The target was the 4Fe-4S Wbl-type domain of WhiB3, a redox- and pH-responsive transcriptional regulator from Mycobacterium tuberculosis. Its binding site combined helices and loops, presenting aromatic and aliphatic side chains alongside several charged ones.

Target sequence: LCRGMDSSMFFHPDGERGRARTQREQRAKEMCRRCPVIEACRSHALEVGEPYGVWGGLSESERDL

Starting minibinder, 93 residues: SAKVLPVSVGDLDEKTAKELEKAIRDAVNSLMEEKGPEYLFMIKAKKGRLRGALFVKEGDNADEIIEEAKKLVEKILKKAKKKGKVRHYEIAA

The predicted pose of the binder on its target:
Amino acid sequence: LCRGMDSSMFFHPDGERGRARTQREQRAKEMCRRCPVIEACRSHALEVGEPYGVWGGLSESERDL
Amino acid sequence: SAKVLPVSVGDLDEKTAKELEKAIRDAVNSLMEEKGPEYLFMIKAKKGRLRGALFVKEGDNADEIIEEAKKLVEKILKKAKKKGKVRHYEIAA
């Protein structure tokens, strides 16, 4: 459930890279799989070209493709 | 499916962007806790911009909840605009 959750886990701290970055992406994606609004979130991020964070189960790099 | 309220504010100094991010996040999350829908609020201040969106799962009162959230965010941004801290903002019509 995404209800009441702090969205900060979906955004990388400045300079986060390597294993820490990958682990955050994995946790955020796991939460997105349980999110009742995942499709709307994904569609929004792709439509507006959101550059930061994990949205709708897609990482920053995945949305660039 | 969900109802979506996009929020975008540009041309902010970093201090103002972070202050608005916190104020808007706290206010919207408090409203959602009061109303009790299934929701997600994503918002982040980065590089002089504040971008976010509120997603409220479709239900009996999702439209009403989105409208309340819109008015709440507009109130915060209009106050900041009156103080000269915000020049432009977009919230879904």

The binder initially met this site mainly through its strands. Its Met42 lay against target Phe10, Phe11 and Trp55, its Phe55 against target Val37, Ala40, Cys41, His44 and Trp55, and its Lys46 formed a salt bridge with target Asp14. Each variant introduced mutations into the working design, meaning the best binder up to that point. All structures were predicted, and every statement about binding was computed from those structures rather than measured.

## Variant 1

Mutating arginine 25 to lysine and arginine 51 to isoleucine gave a variant predicted to bind worse than the start. Binder Arg25, in the first helix, had grazed target Asp6 and Ser7, while Arg51, in the third strand, had rested on target Pro51. The variant could not be placed reliably on the target, leaving the responsible mutation unknown, and neither was kept.

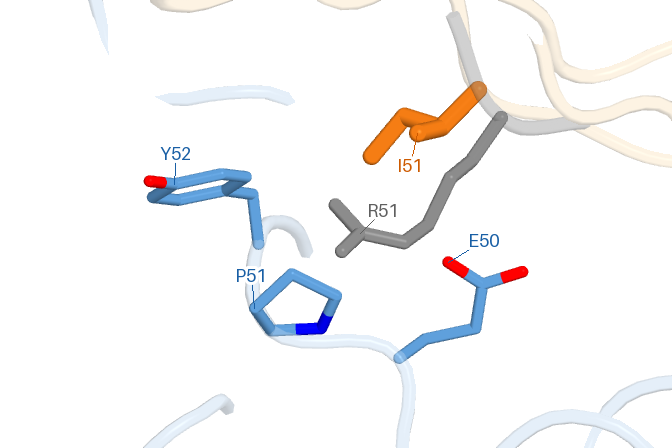
Arginine 51 to isoleucine, with the old side chain gray, the new one orange, and target Glu50, Pro51 and Tyr52 blue. The close-ups each come from a single predicted structure, whose polar contacts are dashed; the text goes by what most predictions agree on, which may be fewer bonds.

## Variant 2

Glycine 36 to glutamate with phenylalanine 55 to tyrosine was predicted to be very harmful, and the pair was discarded. Binder Gly36 had occupied a loop near target Arg3, and Phe55 had reached from the third strand into the largely nonpolar patch around target Cys41 and Trp55. No dependable binding arrangement emerged. An added hydroxyl may have been hard to bury there, although that mutation was not isolated.

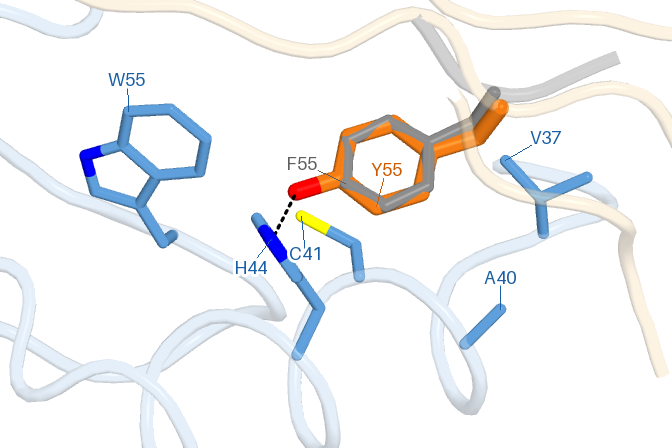
Phenylalanine 55 to tyrosine among target Val37, Ala40, Cys41, His44 and Trp55.

## Variant 3

Pairing glycine 36 to glutamate with phenylalanine 55 to leucine was expected to reduce affinity. Binder Glu36 gained a salt bridge with target Arg3, but binder Leu55 retained only target Val37, Ala40 and Cys41, losing His44 and Trp55. The missing aromatic packing plausibly outweighed both the new charge pair and the contacts gained elsewhere. The starting sequence remained the working design.

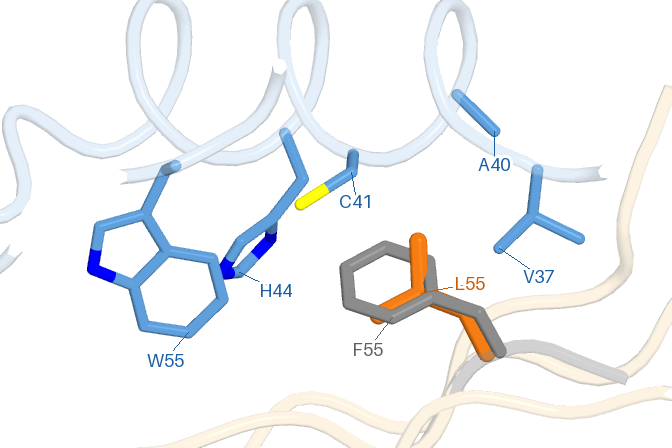
Phenylalanine 55 to leucine, shown with target Val37, Ala40, Cys41, His44 and Trp55.

## Variant 4

The predicted effect of lysine 57 to glutamate was neutral, and it was not retained. In the binder's third strand, Lys57 had leaned on target Pro36, whereas glutamate only brushed Pro36 and Val37. Binder Lys35 and Glu38 gained hydrogen bonds to the target's N-terminal segment while binder Tyr39 lost its own, so the changes may have balanced.

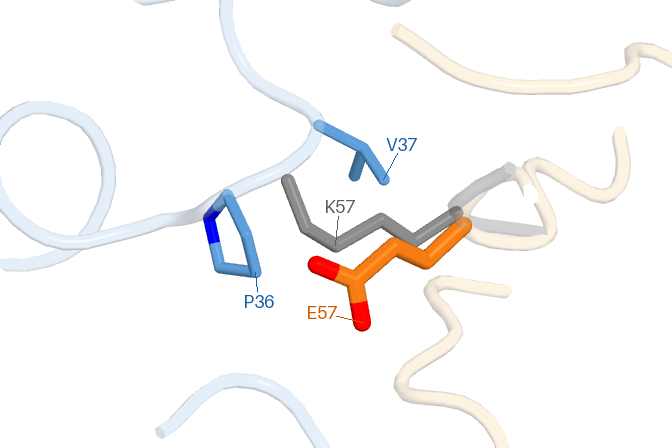
Lysine 57 to glutamate beside target Pro36 and Val37.

## Variant 5

Phenylalanine 41 to tyrosine was predicted to be harmless but of no benefit. Either ring at this second-strand position made only glancing contact with target Ser7, suggesting that the hydroxyl had little to engage. Binder Glu33 acquired polar contacts with target Arg3 and Gly4 without shifting the outcome, and the working design stood.

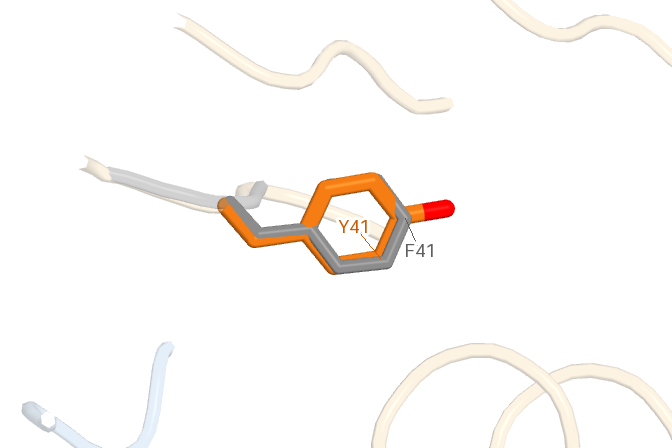
Phenylalanine 41 to tyrosine, with no target residue near enough to draw.

## Variant 6

With valine 56 to leucine, the design was predicted to bind about as well as before. This third-strand residue remained at the fringe of target Val37, so the extra bulk apparently added no useful packing. Binder Arg51 gained a salt bridge with target Glu50, while binder Lys57 left target Pro36. The mutation was set aside.

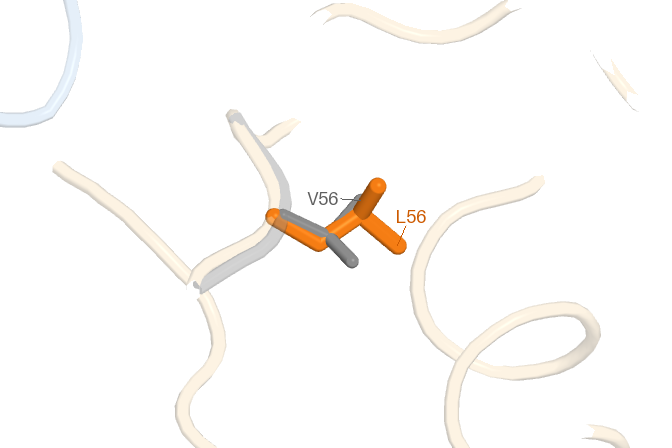
Valine 56 to leucine, without any target residue in drawing range.

## Variant 7

Leucine 40 to alanine and phenylalanine 41 to leucine were together expected to enhance affinity slightly. In the second strand, binder Leu40 had contacted target Cys2, Val37 and Cys41, of which alanine kept only Cys2. Binder Leu41 lightly touched target Cys2 and Ser7.

Elsewhere, binder Arg51 paired with target Glu50, and binder Lys57 moved from target Pro36 to Val37. Smaller side chains may have let the sheet settle differently, though neither mutation could be credited alone. Both entered the working design.

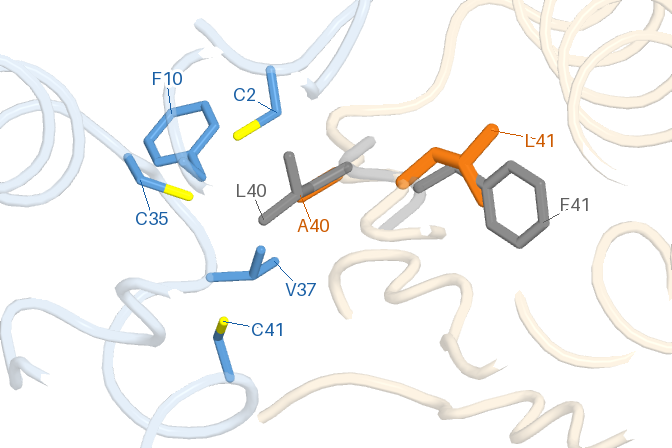
Leucine 40 to alanine and phenylalanine 41 to leucine, with target Cys2, Phe10, Cys35, Val37 and Cys41.

## Variant 8

Valine 4 to threonine plus alanine 92 to lysine left predicted binding essentially unchanged. In the first strand, binder Val4 had skimmed target His44, and the similarly sized threonine skimmed Ala40 as well. Binder position 92, in the fourth strand, had no consistent target contact with either side chain. Such peripheral locations fitted the neutral result, and neither mutation was carried forward.

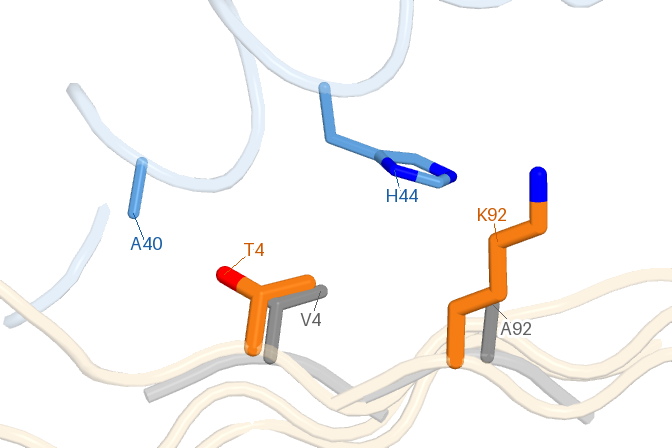
Valine 4 to threonine and alanine 92 to lysine, with target Ala40 and His44.

## Variant 9

Tyrosine 89 to phenylalanine was predicted to be helpful and joined the working design. Neither residue in this binder loop engaged the target steadily. Binder Arg51 gained packing against target Pro51, and binder Tyr39 lost its hydrogen bond to the backbone of target Gly4. These contacts did not clearly explain the gain, so removing the hydroxyl may have acted through the binder's own structure.

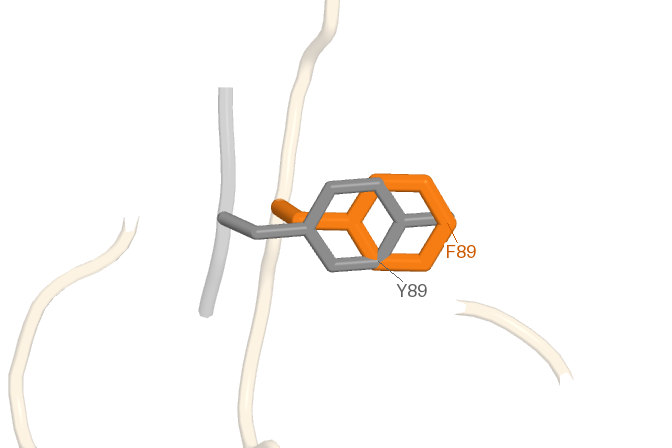
Tyrosine 89 to phenylalanine, with no target residue close enough to appear.

## Variant 10

The predicted effect of methionine 42 to tyrosine with lysine 47 to tyrosine was strongly negative. From the second strand, binder Met42 had nestled among target Cys2, Phe10, Phe11 and Trp55, whereas the binder's loop residue Lys47 had scarcely reached target Tyr52. The variant yielded no trustworthy complex. A rigid, hydroxyl-bearing ring may not have fitted where flexible methionine did, but the mutations were not separated. Both were dropped.

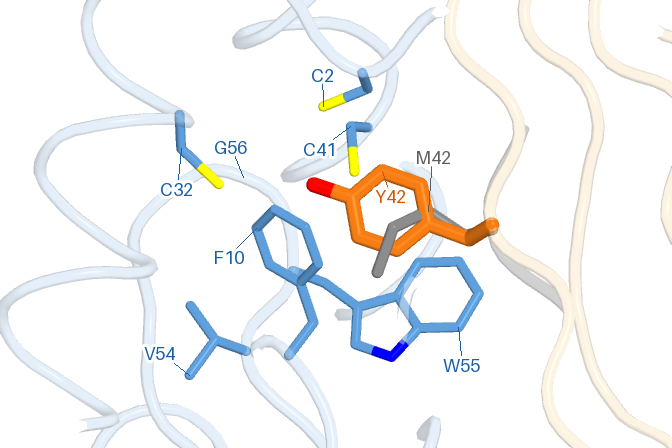
Methionine 42 to tyrosine amid target residues including Cys2, Phe10, Cys41 and Trp55.

## Variant 11

A variant combining asparagine 29 to threonine and alanine 53 to valine was predicted to bind far worse and was rejected. Binder Asn29, in the first helix, had hydrogen-bonded to the backbone of target Gly4, and Ala53, in the third strand, had sat against target His44. The new contacts could not be assigned with confidence. Threonine may have been too short for the hydrogen bond, valine too bulky beside the histidine, or both.

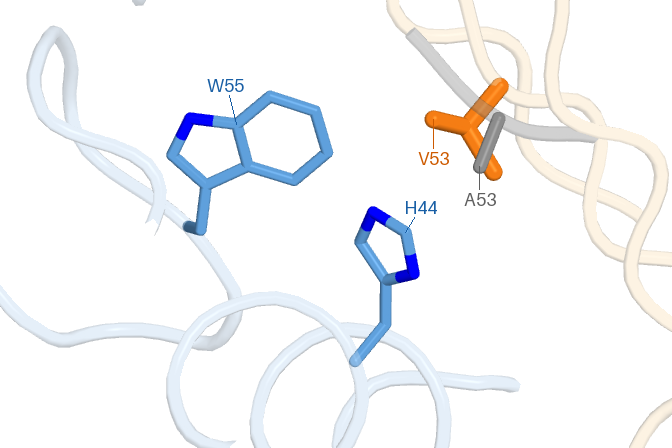
Alanine 53 to valine next to target His44 and Trp55.

## Variant 12

Valine 4 to threonine, now with arginine 25 to phenylalanine, was predicted to be harmful. Binder Thr4 again grazed target Ala40 and His44, while binder Phe25 replaced arginine's faint contacts with packing against target Met5 and Asp6. Binder Tyr39 and Lys46 gained hydrogen bonds, but the backbone hydrogen bond between binder Leu41 and target Cys2 disappeared. These mixed changes offered no clear cause, and the pair was not kept.

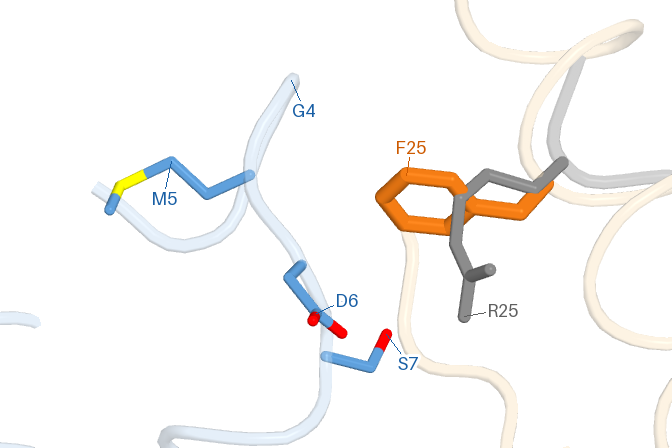
Arginine 25 to phenylalanine alongside target Gly4, Met5, Asp6 and Ser7.

## Variant 13

Alone, arginine 25 to phenylalanine was expected to leave affinity about the same, and it was not adopted. The ring again lay on target Met5 and Asp6, and binder Leu41 again lost its backbone bond to target Cys2. That loss therefore could not by itself explain variant 12, which might have reflected binder Thr4 in that particular combination.

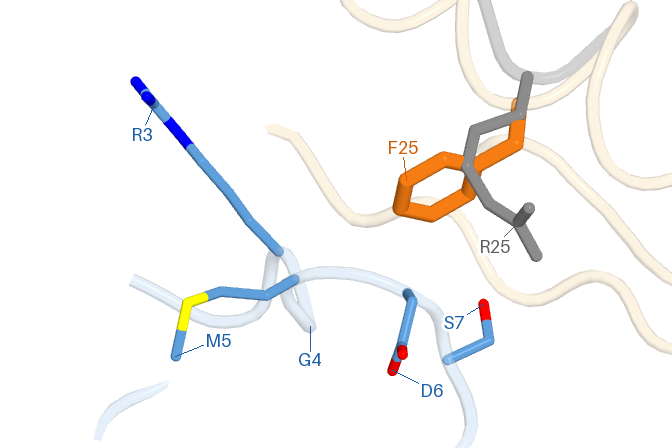
Arginine 25 to phenylalanine with the target segment from Arg3 to Ser7.

## Variant 14

Tyrosine 39 to aspartate had a neutral predicted effect. In the binder's second strand, aspartate preserved the packing against target Arg3, added a salt bridge to it, and made a backbone hydrogen bond with target Leu1. Binder Asn29 and Met32 also engaged that arginine. Lost contacts from binder Leu41 to target Cys2 and binder Arg51 to target Pro51 may have offset these gains. Tyrosine stayed.

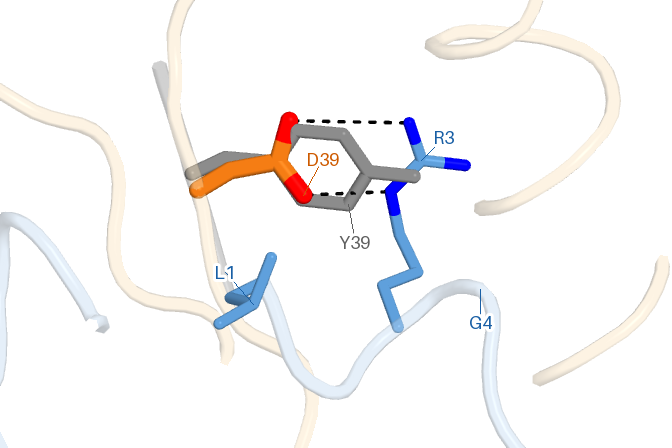
Tyrosine 39 to aspartate near target Leu1, Arg3 and Gly4.

## Variant 15

Proline 6 to alanine together with aspartate 11 to glycine was expected to enhance affinity, and this variant became the working design. Binder Pro6, in the first strand, had pressed against target His44, which alanine only brushed. The binder's loop position 11 made no lasting target contact before or after. No added contact explained the improvement. Replacing proline might have relaxed the strand, or glycine might have eased the loop, but their contributions were unresolved.

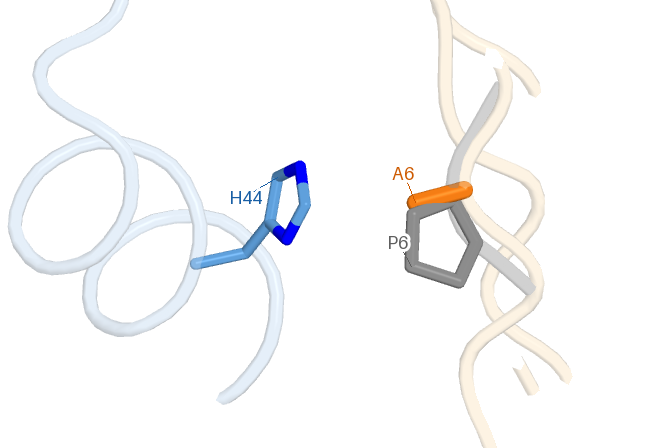
Proline 6 to alanine beside target His44.

## Variant 16

Arginine 25 to phenylalanine and glutamate 33 to leucine, both in the first helix, were predicted to be harmless without improving binding. Binder Phe25 covered target Met5 and Asp6, while binder position 33 lacked a steady partner in either form. Binder Arg51 gained a hydrogen bond to the backbone of target Val48, and binder Asn29 lost its packing against target Gly4, perhaps an even exchange. Neither mutation was retained.

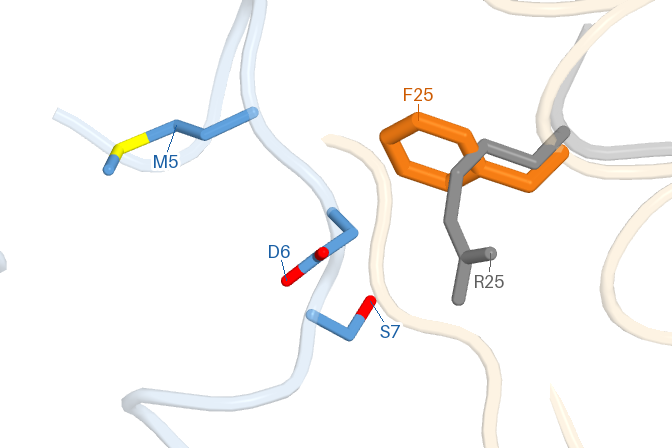
Arginine 25 to phenylalanine with target Met5, Asp6 and Ser7.

## Variant 17

No appreciable change in affinity was predicted for valine 73 to alanine. This position in the binder's second helix had no persistent target contact with either residue. Binder Asn29 lost packing against target Gly4, and the backbone of binder Ile43 lost a hydrogen bond to target Ser7, apparently at little cost. The working design kept valine.

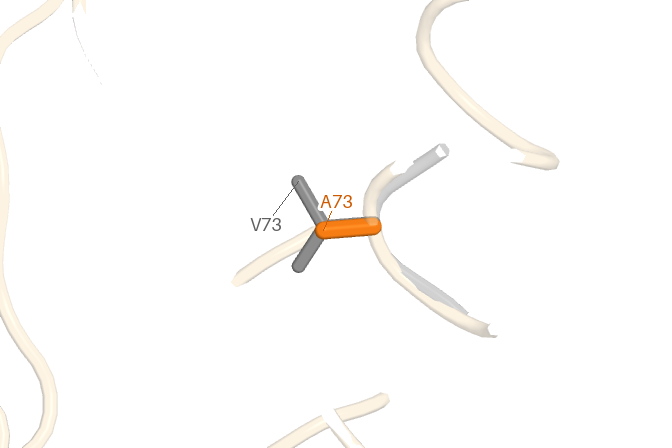
Valine 73 to alanine, with no target residue near enough to show.

## Variant 18

Arginine 25 to phenylalanine, made alone in the updated working design, gave a variant predicted to bind about equally well. Loose contacts with target Met5, Asp6 and Ser7 became firmer packing on Met5 and Asp6, but binder Asn29 lost both its hydrogen bond and its packing with target Gly4. The ring again seemed to trade one contact for another and was not carried forward.

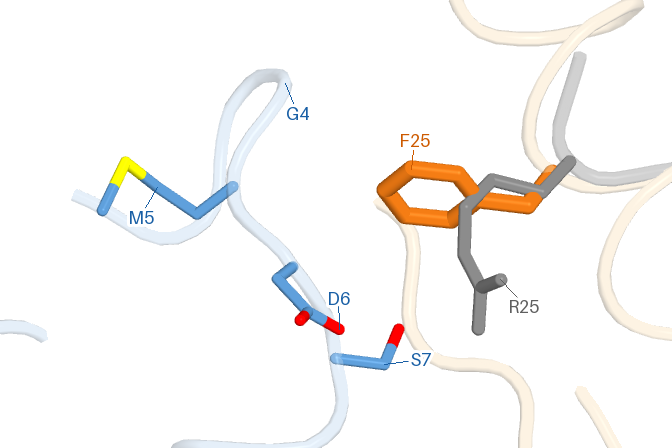
Arginine 25 to phenylalanine beside target Gly4, Met5, Asp6 and Ser7.

## Variant 19

For lysine 57 to glutamate with phenylalanine 89 to tyrosine, the predicted effect was negative. Binder Lys57 had rested on target Val37, whereas glutamate only grazed Pro36 and Val37, and binder position 89 still had no steady target contact. Glutamate had been neutral in variant 4 and phenylalanine favorable in variant 9, making the return to tyrosine the likelier cause, although the backgrounds differed. Both mutations were discarded.

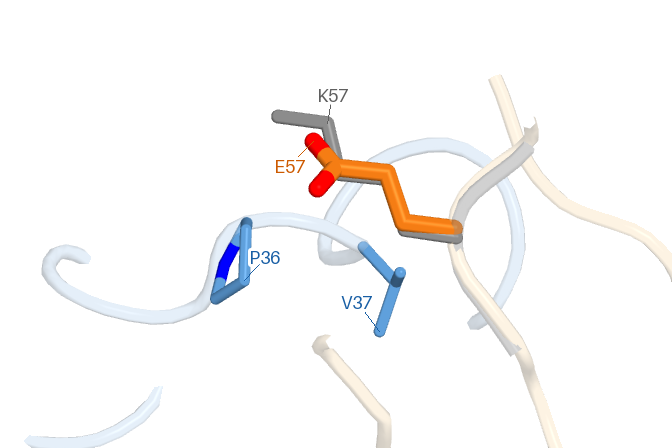
Lysine 57 to glutamate, shown with target Pro36 and Val37.

## Final design and target preferences

The best design overall was variant 15: SAKVLAVSVGGLDEKTAKELEKAIRDAVNSLMEEKGPEYALMIKAKKGRLRGALFVKEGDNADEIIEEAKKLVEKILKKAKKKGKVRHFEIAA

It carried proline 6 to alanine, aspartate 11 to glycine, leucine 40 to alanine, phenylalanine 41 to leucine and tyrosine 89 to phenylalanine. It was predicted to bind far better than the start, with moderate confidence in the modelled interface.

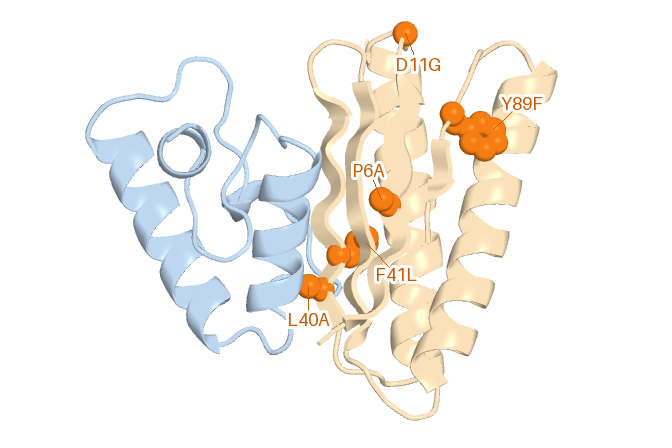
The final complex, with the target pale blue, the binder pale orange and side chains differing from the start as orange spheres.

The predictions favored a binder sheet presenting closely fitted nonpolar side chains: flexible Met42 against target Cys2, Phe10, Phe11 and Trp55, small Ala53 against target His44, and aromatic Phe55 across target Val37, Ala40, Cys41, His44 and Trp55. Around these, the binder's positive Lys46 and Arg51 paired with target Asp14 and Glu50, while its Asn29 and the backbone of its Ile43 hydrogen-bonded to target Gly4 and Ser7, respectively.

Predicted gains came from smaller residues at binder positions 40 and 41 together, at 6 and 11 together, and from phenylalanine at 89. Extra peripheral contacts from binder Phe25 or Asp39 brought no net benefit. Variants containing tyrosine at 42, valine at 53, tyrosine or leucine at 55, isoleucine at 51 or threonine at 29 were all predicted to bind worse, although each carried a second mutation. With that caveat, the predictions favored preserving the surrounding polar contacts and avoiding added bulk, added hydroxyls or loss of the aromatic ring in the nonpolar center.